# Variants of a minibinder against a bacterial YopX domain protein

The 65-residue minibinder covered a surface of the target, a bacterial YopX protein domain-containing protein, that spanned both strands and helices. Its first two helices lay against aromatic and aliphatic side chains from both elements, its third lay against the strands, and salt bridges supplemented the packing.

Target sequence: MLKSKKYDNKYWESEKGETIEFGNGQFMRCYDKAGKLQFGKKFKDKNTGEDVYQVKYVLDRKELFSSDEAPSYLRGTINDWEEMLEGERDDD

Starting binder sequence: QSVYETLRKLEDFRREFFADYRRARKSGRGEERERDLRFIMRVLRLYASPDGDKGFLERIRAIRQ

Backbone model:
Amino acid sequence: MLKSKKYDNKYWESEKGETIEFGNGQFMRCYDKAGKLQFGKKFKDKNTGEDVYQVKYVLDRKELFSSDEAPSYLRGTINDWEEMLEGERDDD
Amino acid sequence: QSVYETLRKLEDFRREFFADYRRARKSGRGEERERDLRFIMRVLRLYASPDGDKGFLERIRAIRQ
């Protein structure tokens, strides 16, 4: 019997993700089940006038944890970001 | 794409965000942008945690405030 995609509701229940927009036009989109975290920019399409979310890169949790070193490297990178931010605040 | 290539692209995201943060500080919006940046850092730490996939969206919502 031929199986239709639209009749298989569990595939249509696929994760929509949650988009978090920042005040500078950048956004982050989270996909819980897929383990994906997307980053990009929101802009207005010049032809249609519609908002477009342009994904620039994706962090894939499966790929991150397939490497013994990458998770700690990412945590270290975030620590560096925090130190940079503290340095920026001190310039006030 | 390799994980290291993605980590390099995250550096581009950081540079752009910090450049905007510097501009926002000069125009009196620095506190808002700092909250955004700290939120992003907290999400990334959660994402890099071994337990980070347990209700990831719910935990993100909890740290949004």

All structures and binding changes were computed, not measured. Each variant was compared with its parent, the best design at that point. Mutations refer to the binder, and numbered three-letter residues belong to the target unless assigned to the binder.

## 1. F56L

Next to the parent, the F56L variant was predicted to bind about equally well. Leucine kept the ring's contact with Cys30 and added a backbone hydrogen bond to Asp32, suggesting that an aromatic side chain was dispensable here.

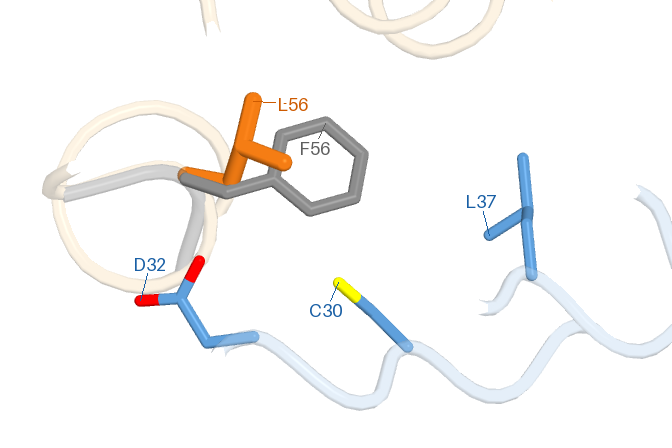
F56L beside target Cys30, Asp32 and Leu37, with the old side chain gray, the new one orange and target residues blue. Here and below, any dashes link polar atoms that lie close in one sampled model; the text counts only contacts that most of the models share.

## 2. V3S, L37F, F39N and I60L

In this model, V3S, L37F, F39N and I60L appeared to leave binding no better or worse. Asparagine at 39 gave up packing against Ile20, Phe22 and Met28, and serine only grazed Ala70. Phenylalanine at 37 added Trp81 and leucine at 60 added Ile20, so gains may have offset losses.

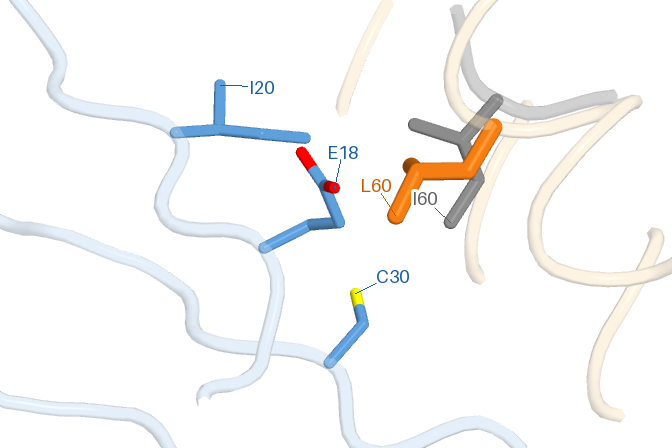
I60L beside target Glu18, Ile20 and Cys30.

## 3. M41Y and V43M

M41Y with V43M produced essentially unaltered predicted binding. On helix 2, tyrosine met Ile78, Trp81 and Glu82 just as methionine had, while position 43 kept Met28 and lost Leu37. Neither larger side chain found a new partner.

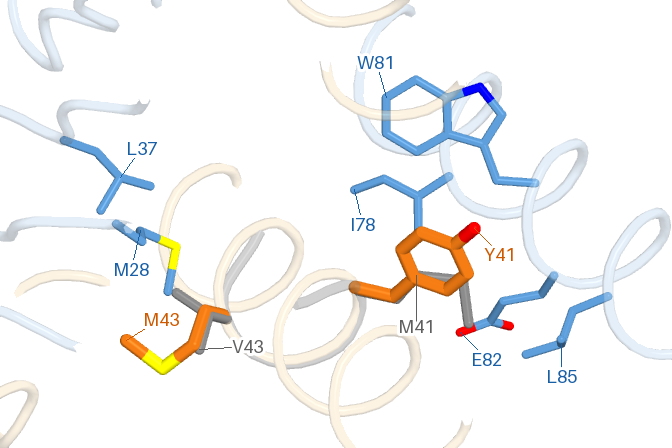
M41Y and V43M beside target Met28, Leu37, Ile78, Trp81 and Glu82.

## 4. L44G, R45P, D51P and R64F

What L44G, R45P, D51P and R64F did to predicted binding was reduce it sharply, leaving no reliably placed complex. In the parent, binder Leu44 had rested against Phe39, Ile78 and Trp81, and binder Arg45 had bonded to Asn79 and Glu82. Adjacent glycine and proline would remove those side chains and probably destabilize helix 2, although no mutation was tested alone.

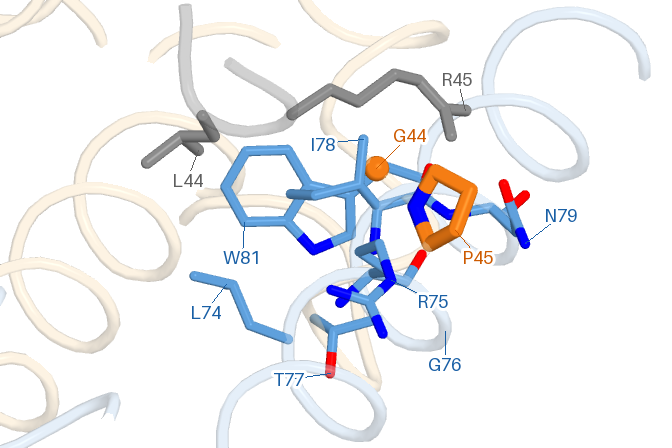
L44G and R45P laid onto the parent's pose, near target Ile78, Asn79 and Trp81.

## 5. F17N, D36Y, Y47L and L57R

With F17N, D36Y, Y47L and L57R swapped in, the design was expected to bind much like the parent. Leucine at 47 lost tyrosine's hydrogen bonds to the Gly35 and Leu59 backbones, and position 17 left Phe22, which position 36 still touched. New polar links may have compensated: asparagine bonded to Gln26, and arginine paired with Glu15 and Asp32.

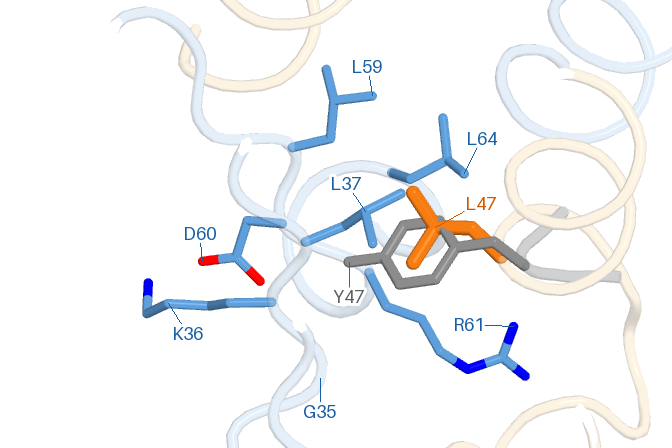
Y47L beside target Gly35, Leu37, Leu59 and Arg61.

## 6. I40F

Compared with the parent, the I40F variant was predicted to bind better. Isoleucine on helix 2 had touched only Phe22, whereas phenylalanine also reached Met28, Phe39 and Trp81. The larger ring probably filled hydrophobic space between the target's strands and helix. This variant became the parent.

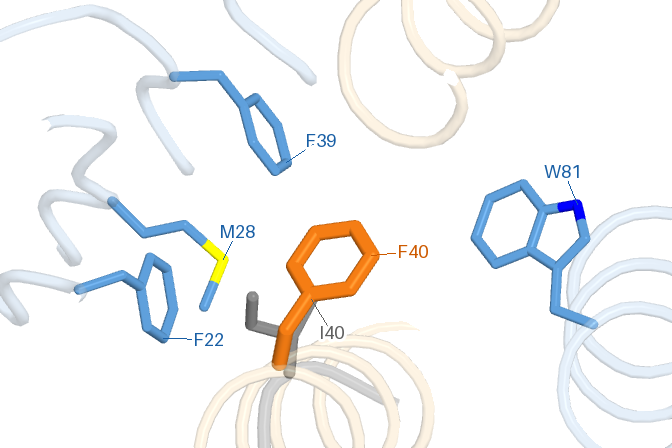
I40F beside target Phe22, Met28, Phe39 and Trp81.

## 7. L7I and F17L

In the model, L7I and F17L appeared to improve binding, and both were carried forward. On helix 1, position 7 still met Tyr73 and Leu74. Position 17 kept Phe22 and exchanged contact with Asn24 for a backbone hydrogen bond to Gln26. Elsewhere, binder Phe13 reached Phe22 and binder Asp53 formed a salt bridge with Arg61. Neither mutation could be credited separately.

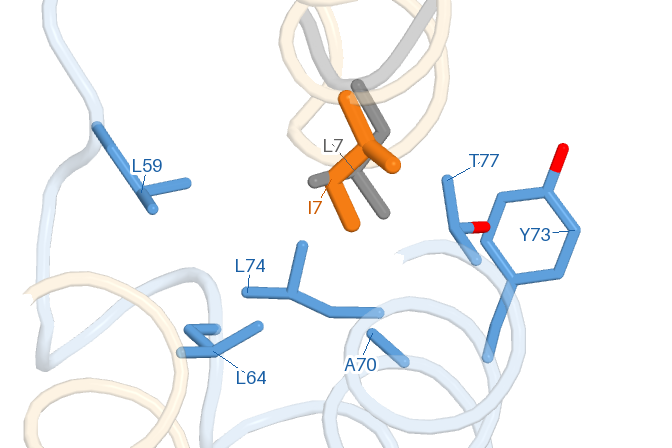
L7I beside target Ala70, Tyr73 and Leu74.

## 8. Y4K, L17N, V43S and L44W

Y4K, L17N, V43S and L44W produced far weaker predicted binding, and no dependable bound arrangement emerged. Polar side chains replaced those that had packed against Tyr73, Phe22 and Met28. Tryptophan may also have been too bulky for leucine's place among Phe39, Ile78 and Trp81, but these explanations could not be separated.

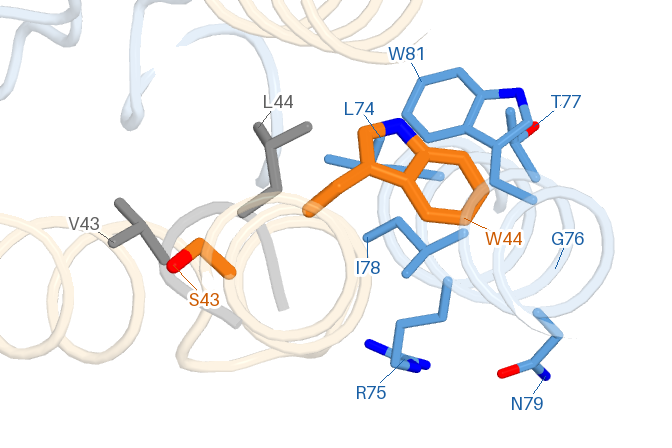
L44W and V43S laid onto the parent's pose, near target Leu74, Ile78 and Trp81.

## 9. K9N, L10Y, R14I and R38E

Relative to the parent, K9N, L10Y, R14I and R38E did essentially nothing to computed binding. Tyrosine extended beyond leucine's Phe39 contact and hydrogen-bonded to the Val58 and Leu59 backbones. Glutamate turned a like-charge approach to Arg89 into a salt bridge but forfeited the bridge to Glu86. Position 14 lost Met84 and position 9 kept Tyr57. The exchanges may have cancelled out.

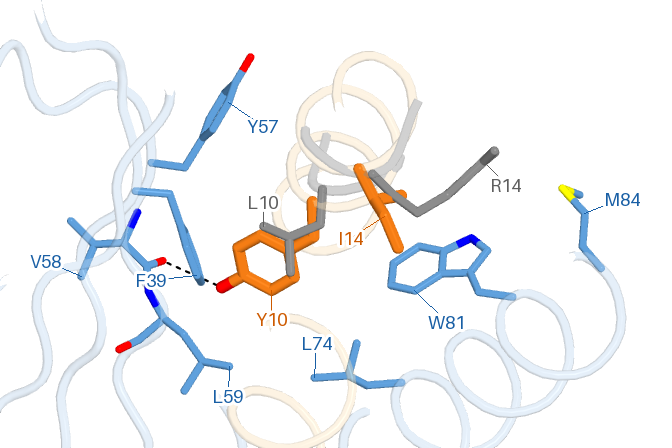
L10Y and R14I beside target Phe39, Val58, Leu59, Trp81 and Met84.

## 10. L10Y, L17N, D20S and L57Y

With L10Y, L17N, D20S and L57Y in place, the design ended up a weaker predicted binder. Asparagine lost Phe22 and scarcely reached Gln26, while serine lost Asn24. Position 10 shifted from Phe39 to Leu59, Leu74 and Trp81, and position 57 left Cys30. Tyrosine at 10 and asparagine at 17 had each appeared in neutral variants, so the penalty may have reflected accumulated losses.

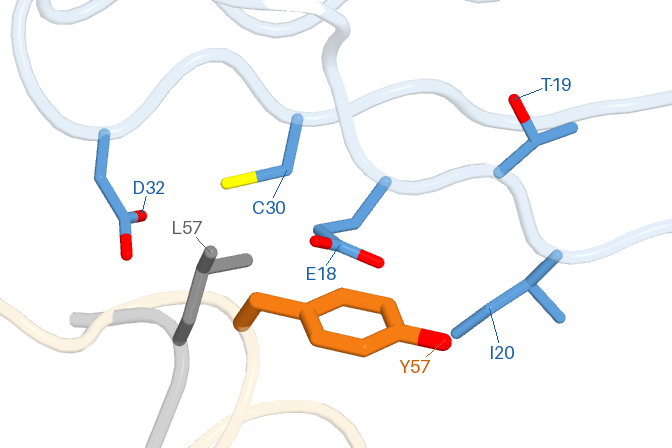
L57Y beside target Glu18, Ile20, Cys30 and Asp32.

## 11. F39I

Next to the parent, the F39I variant bound about equally well in the model. Isoleucine retained the contact with Ile20 and added Phe22, suggesting that a branched aliphatic group served this strand surface as well as a ring. The parent was retained.

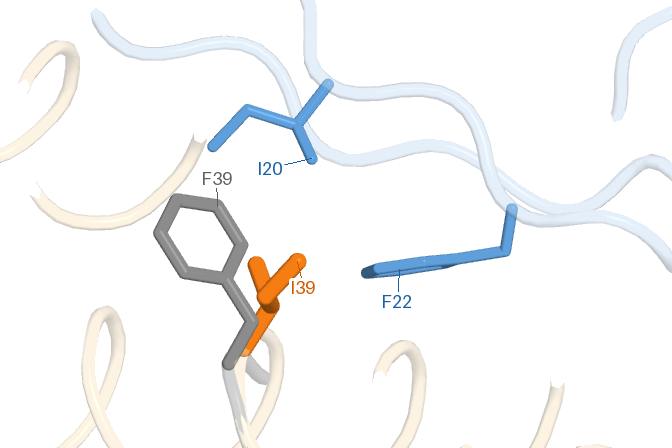
F39I beside target Ile20 and Phe22.

## 12. I60V

I60V appeared to leave the modelled design better at binding, and it was carried forward. Isoleucine on helix 3 had packed against Ile20 and Cys30, whereas valine only brushed Ile20. Nearby, binder Phe56 gained Leu37 and binder Phe39 gained Met28. The shorter side chain may have let its neighbors settle, but its own contacts did not explain the gain.

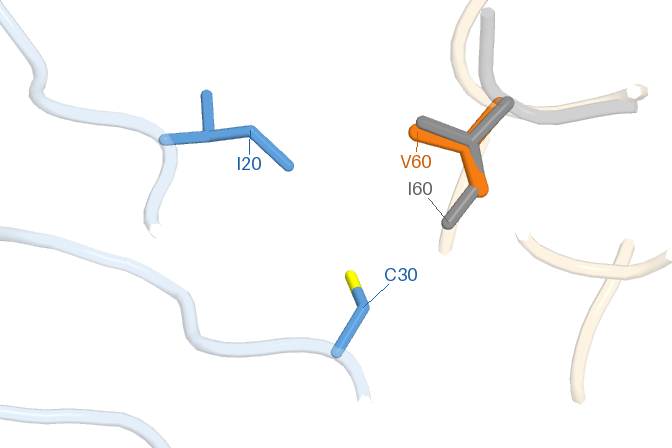
I60V beside target Ile20 and Cys30.

## 13. Y4F and M41F

Y4F with M41F produced no appreciable change in predicted binding. Removing the hydroxyl at position 4 eliminated hydrogen bonds to Ser67 and the Ala70 backbone, while the ring stayed against Ala70 and Tyr73. Phenylalanine at 41 added Leu85 to methionine's contacts. Either both effects were small or they balanced.

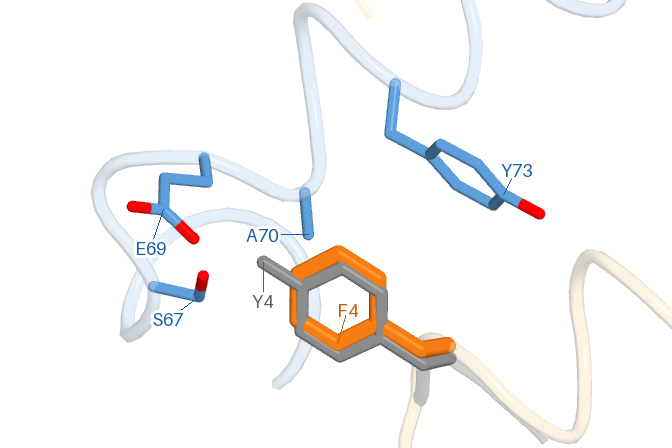
Y4F beside target Ser67, Glu69, Ala70 and Tyr73.

## 14. L10W, F18Y, D20Y and L44V

What L10W, F18Y, D20Y and L44V did to computed binding was reduce it greatly. Valine at 44 gained Phe39 but lost Trp81, while the aromatic replacements at 10, 18 and 20 kept their partners and added others. The contacts did not account for so large a drop, although poorer packing around positions 10 and 44 was plausible.

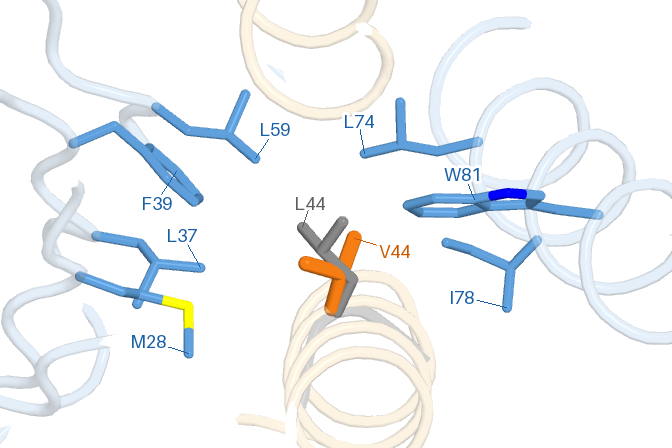
L44V beside target Phe39, Leu74, Ile78 and Trp81.

## 15. K9S, L17F, F39I and P50E

With K9S, L17F, F39I and P50E swapped in, the design ended up a stronger predicted binder and became the parent. The restored phenylalanine at 17 touched Asn24 as well as Phe22, and position 39 kept Ile20 but lost Met28. Serine still met Tyr57, and glutamate preserved the backbone hydrogen bond to Arg61. Binder Phe40 regained Met28 and binder Leu10 reached Leu59, but no single cause stood out.

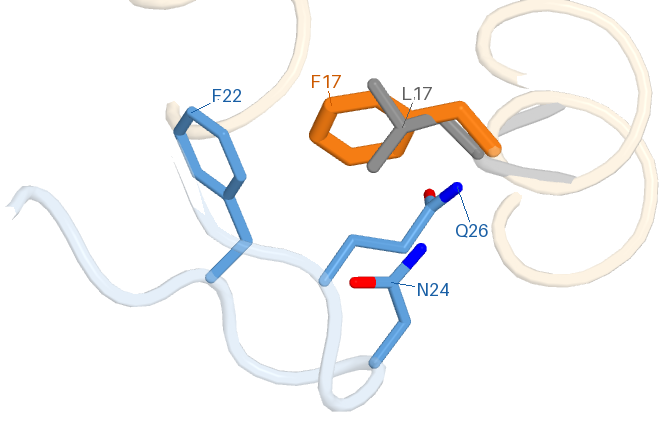
L17F beside target Phe22, Asn24 and Gln26.

## 16. F56W

Against the parent, the F56W variant was predicted to bind worse. Tryptophan kept Cys30 and traded contact with Ala34 for packing and a hydrogen bond with Asp32. Binder Ile39, Asp53 and Leu57 lost packing against Ile20, Arg61 and Tyr31, respectively, suggesting that the larger ring disturbed its surroundings.

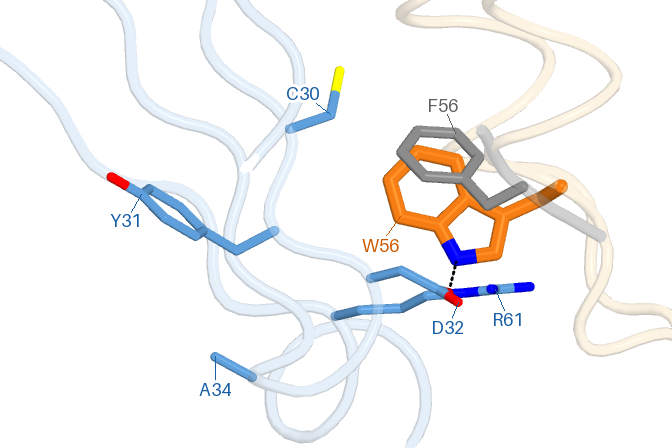
F56W beside target Cys30, Tyr31, Asp32, Ala34 and Arg61.

## The best design

Variant 15 was the best overall and was predicted to bind far better than the starting design, with a confidently modelled interface. It carried L7I, K9S, F39I, I40F, P50E and I60V, position 17 having returned to phenylalanine.

Final binder sequence: QSVYETIRSLEDFRREFFADYRRARKSGRGEERERDLRIFMRVLRLYASEDGDKGFLERVRAIRQ

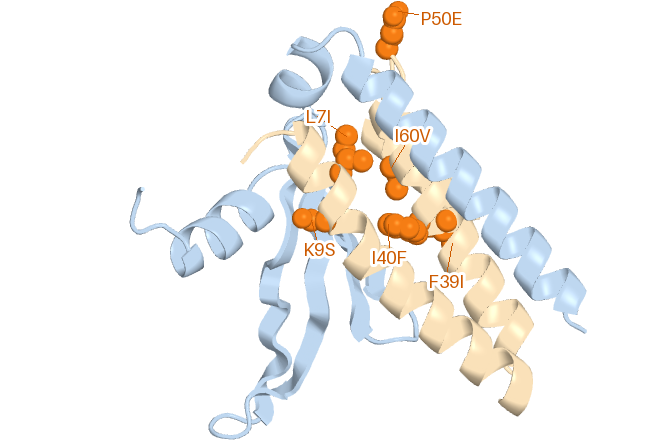
The final complex, with the target pale blue, the binder pale orange and side chains that differ from the start as orange spheres.

## What the predictions favored

The predictions favored a hydrophobic center, with binder Phe40 spanning target Phe22, Met28, Phe39 and Trp81, and binder Leu44 meeting target Phe39, Leu74, Ile78 and Trp81. Nonpolar side chains at binder positions 7, 10, 13 and 17 extended this surface. Binder Tyr47 hydrogen-bonded to the target backbone, and binder arginines paired with target Glu18, Glu82, Glu86 and Glu88, although these polar contacts were never tested individually.

Helix 3 favored moderate size, with valine at 60 and phenylalanine or leucine, rather than tryptophan, at 56. On helix 2, position 39 accepted phenylalanine or isoleucine, and position 41 tolerated aromatic rings in paired mutations. The predictions argued against placing glycine and proline within helix 2 or replacing binder Leu44. Every variant altered at 44 fared far worse, though each also carried other mutations.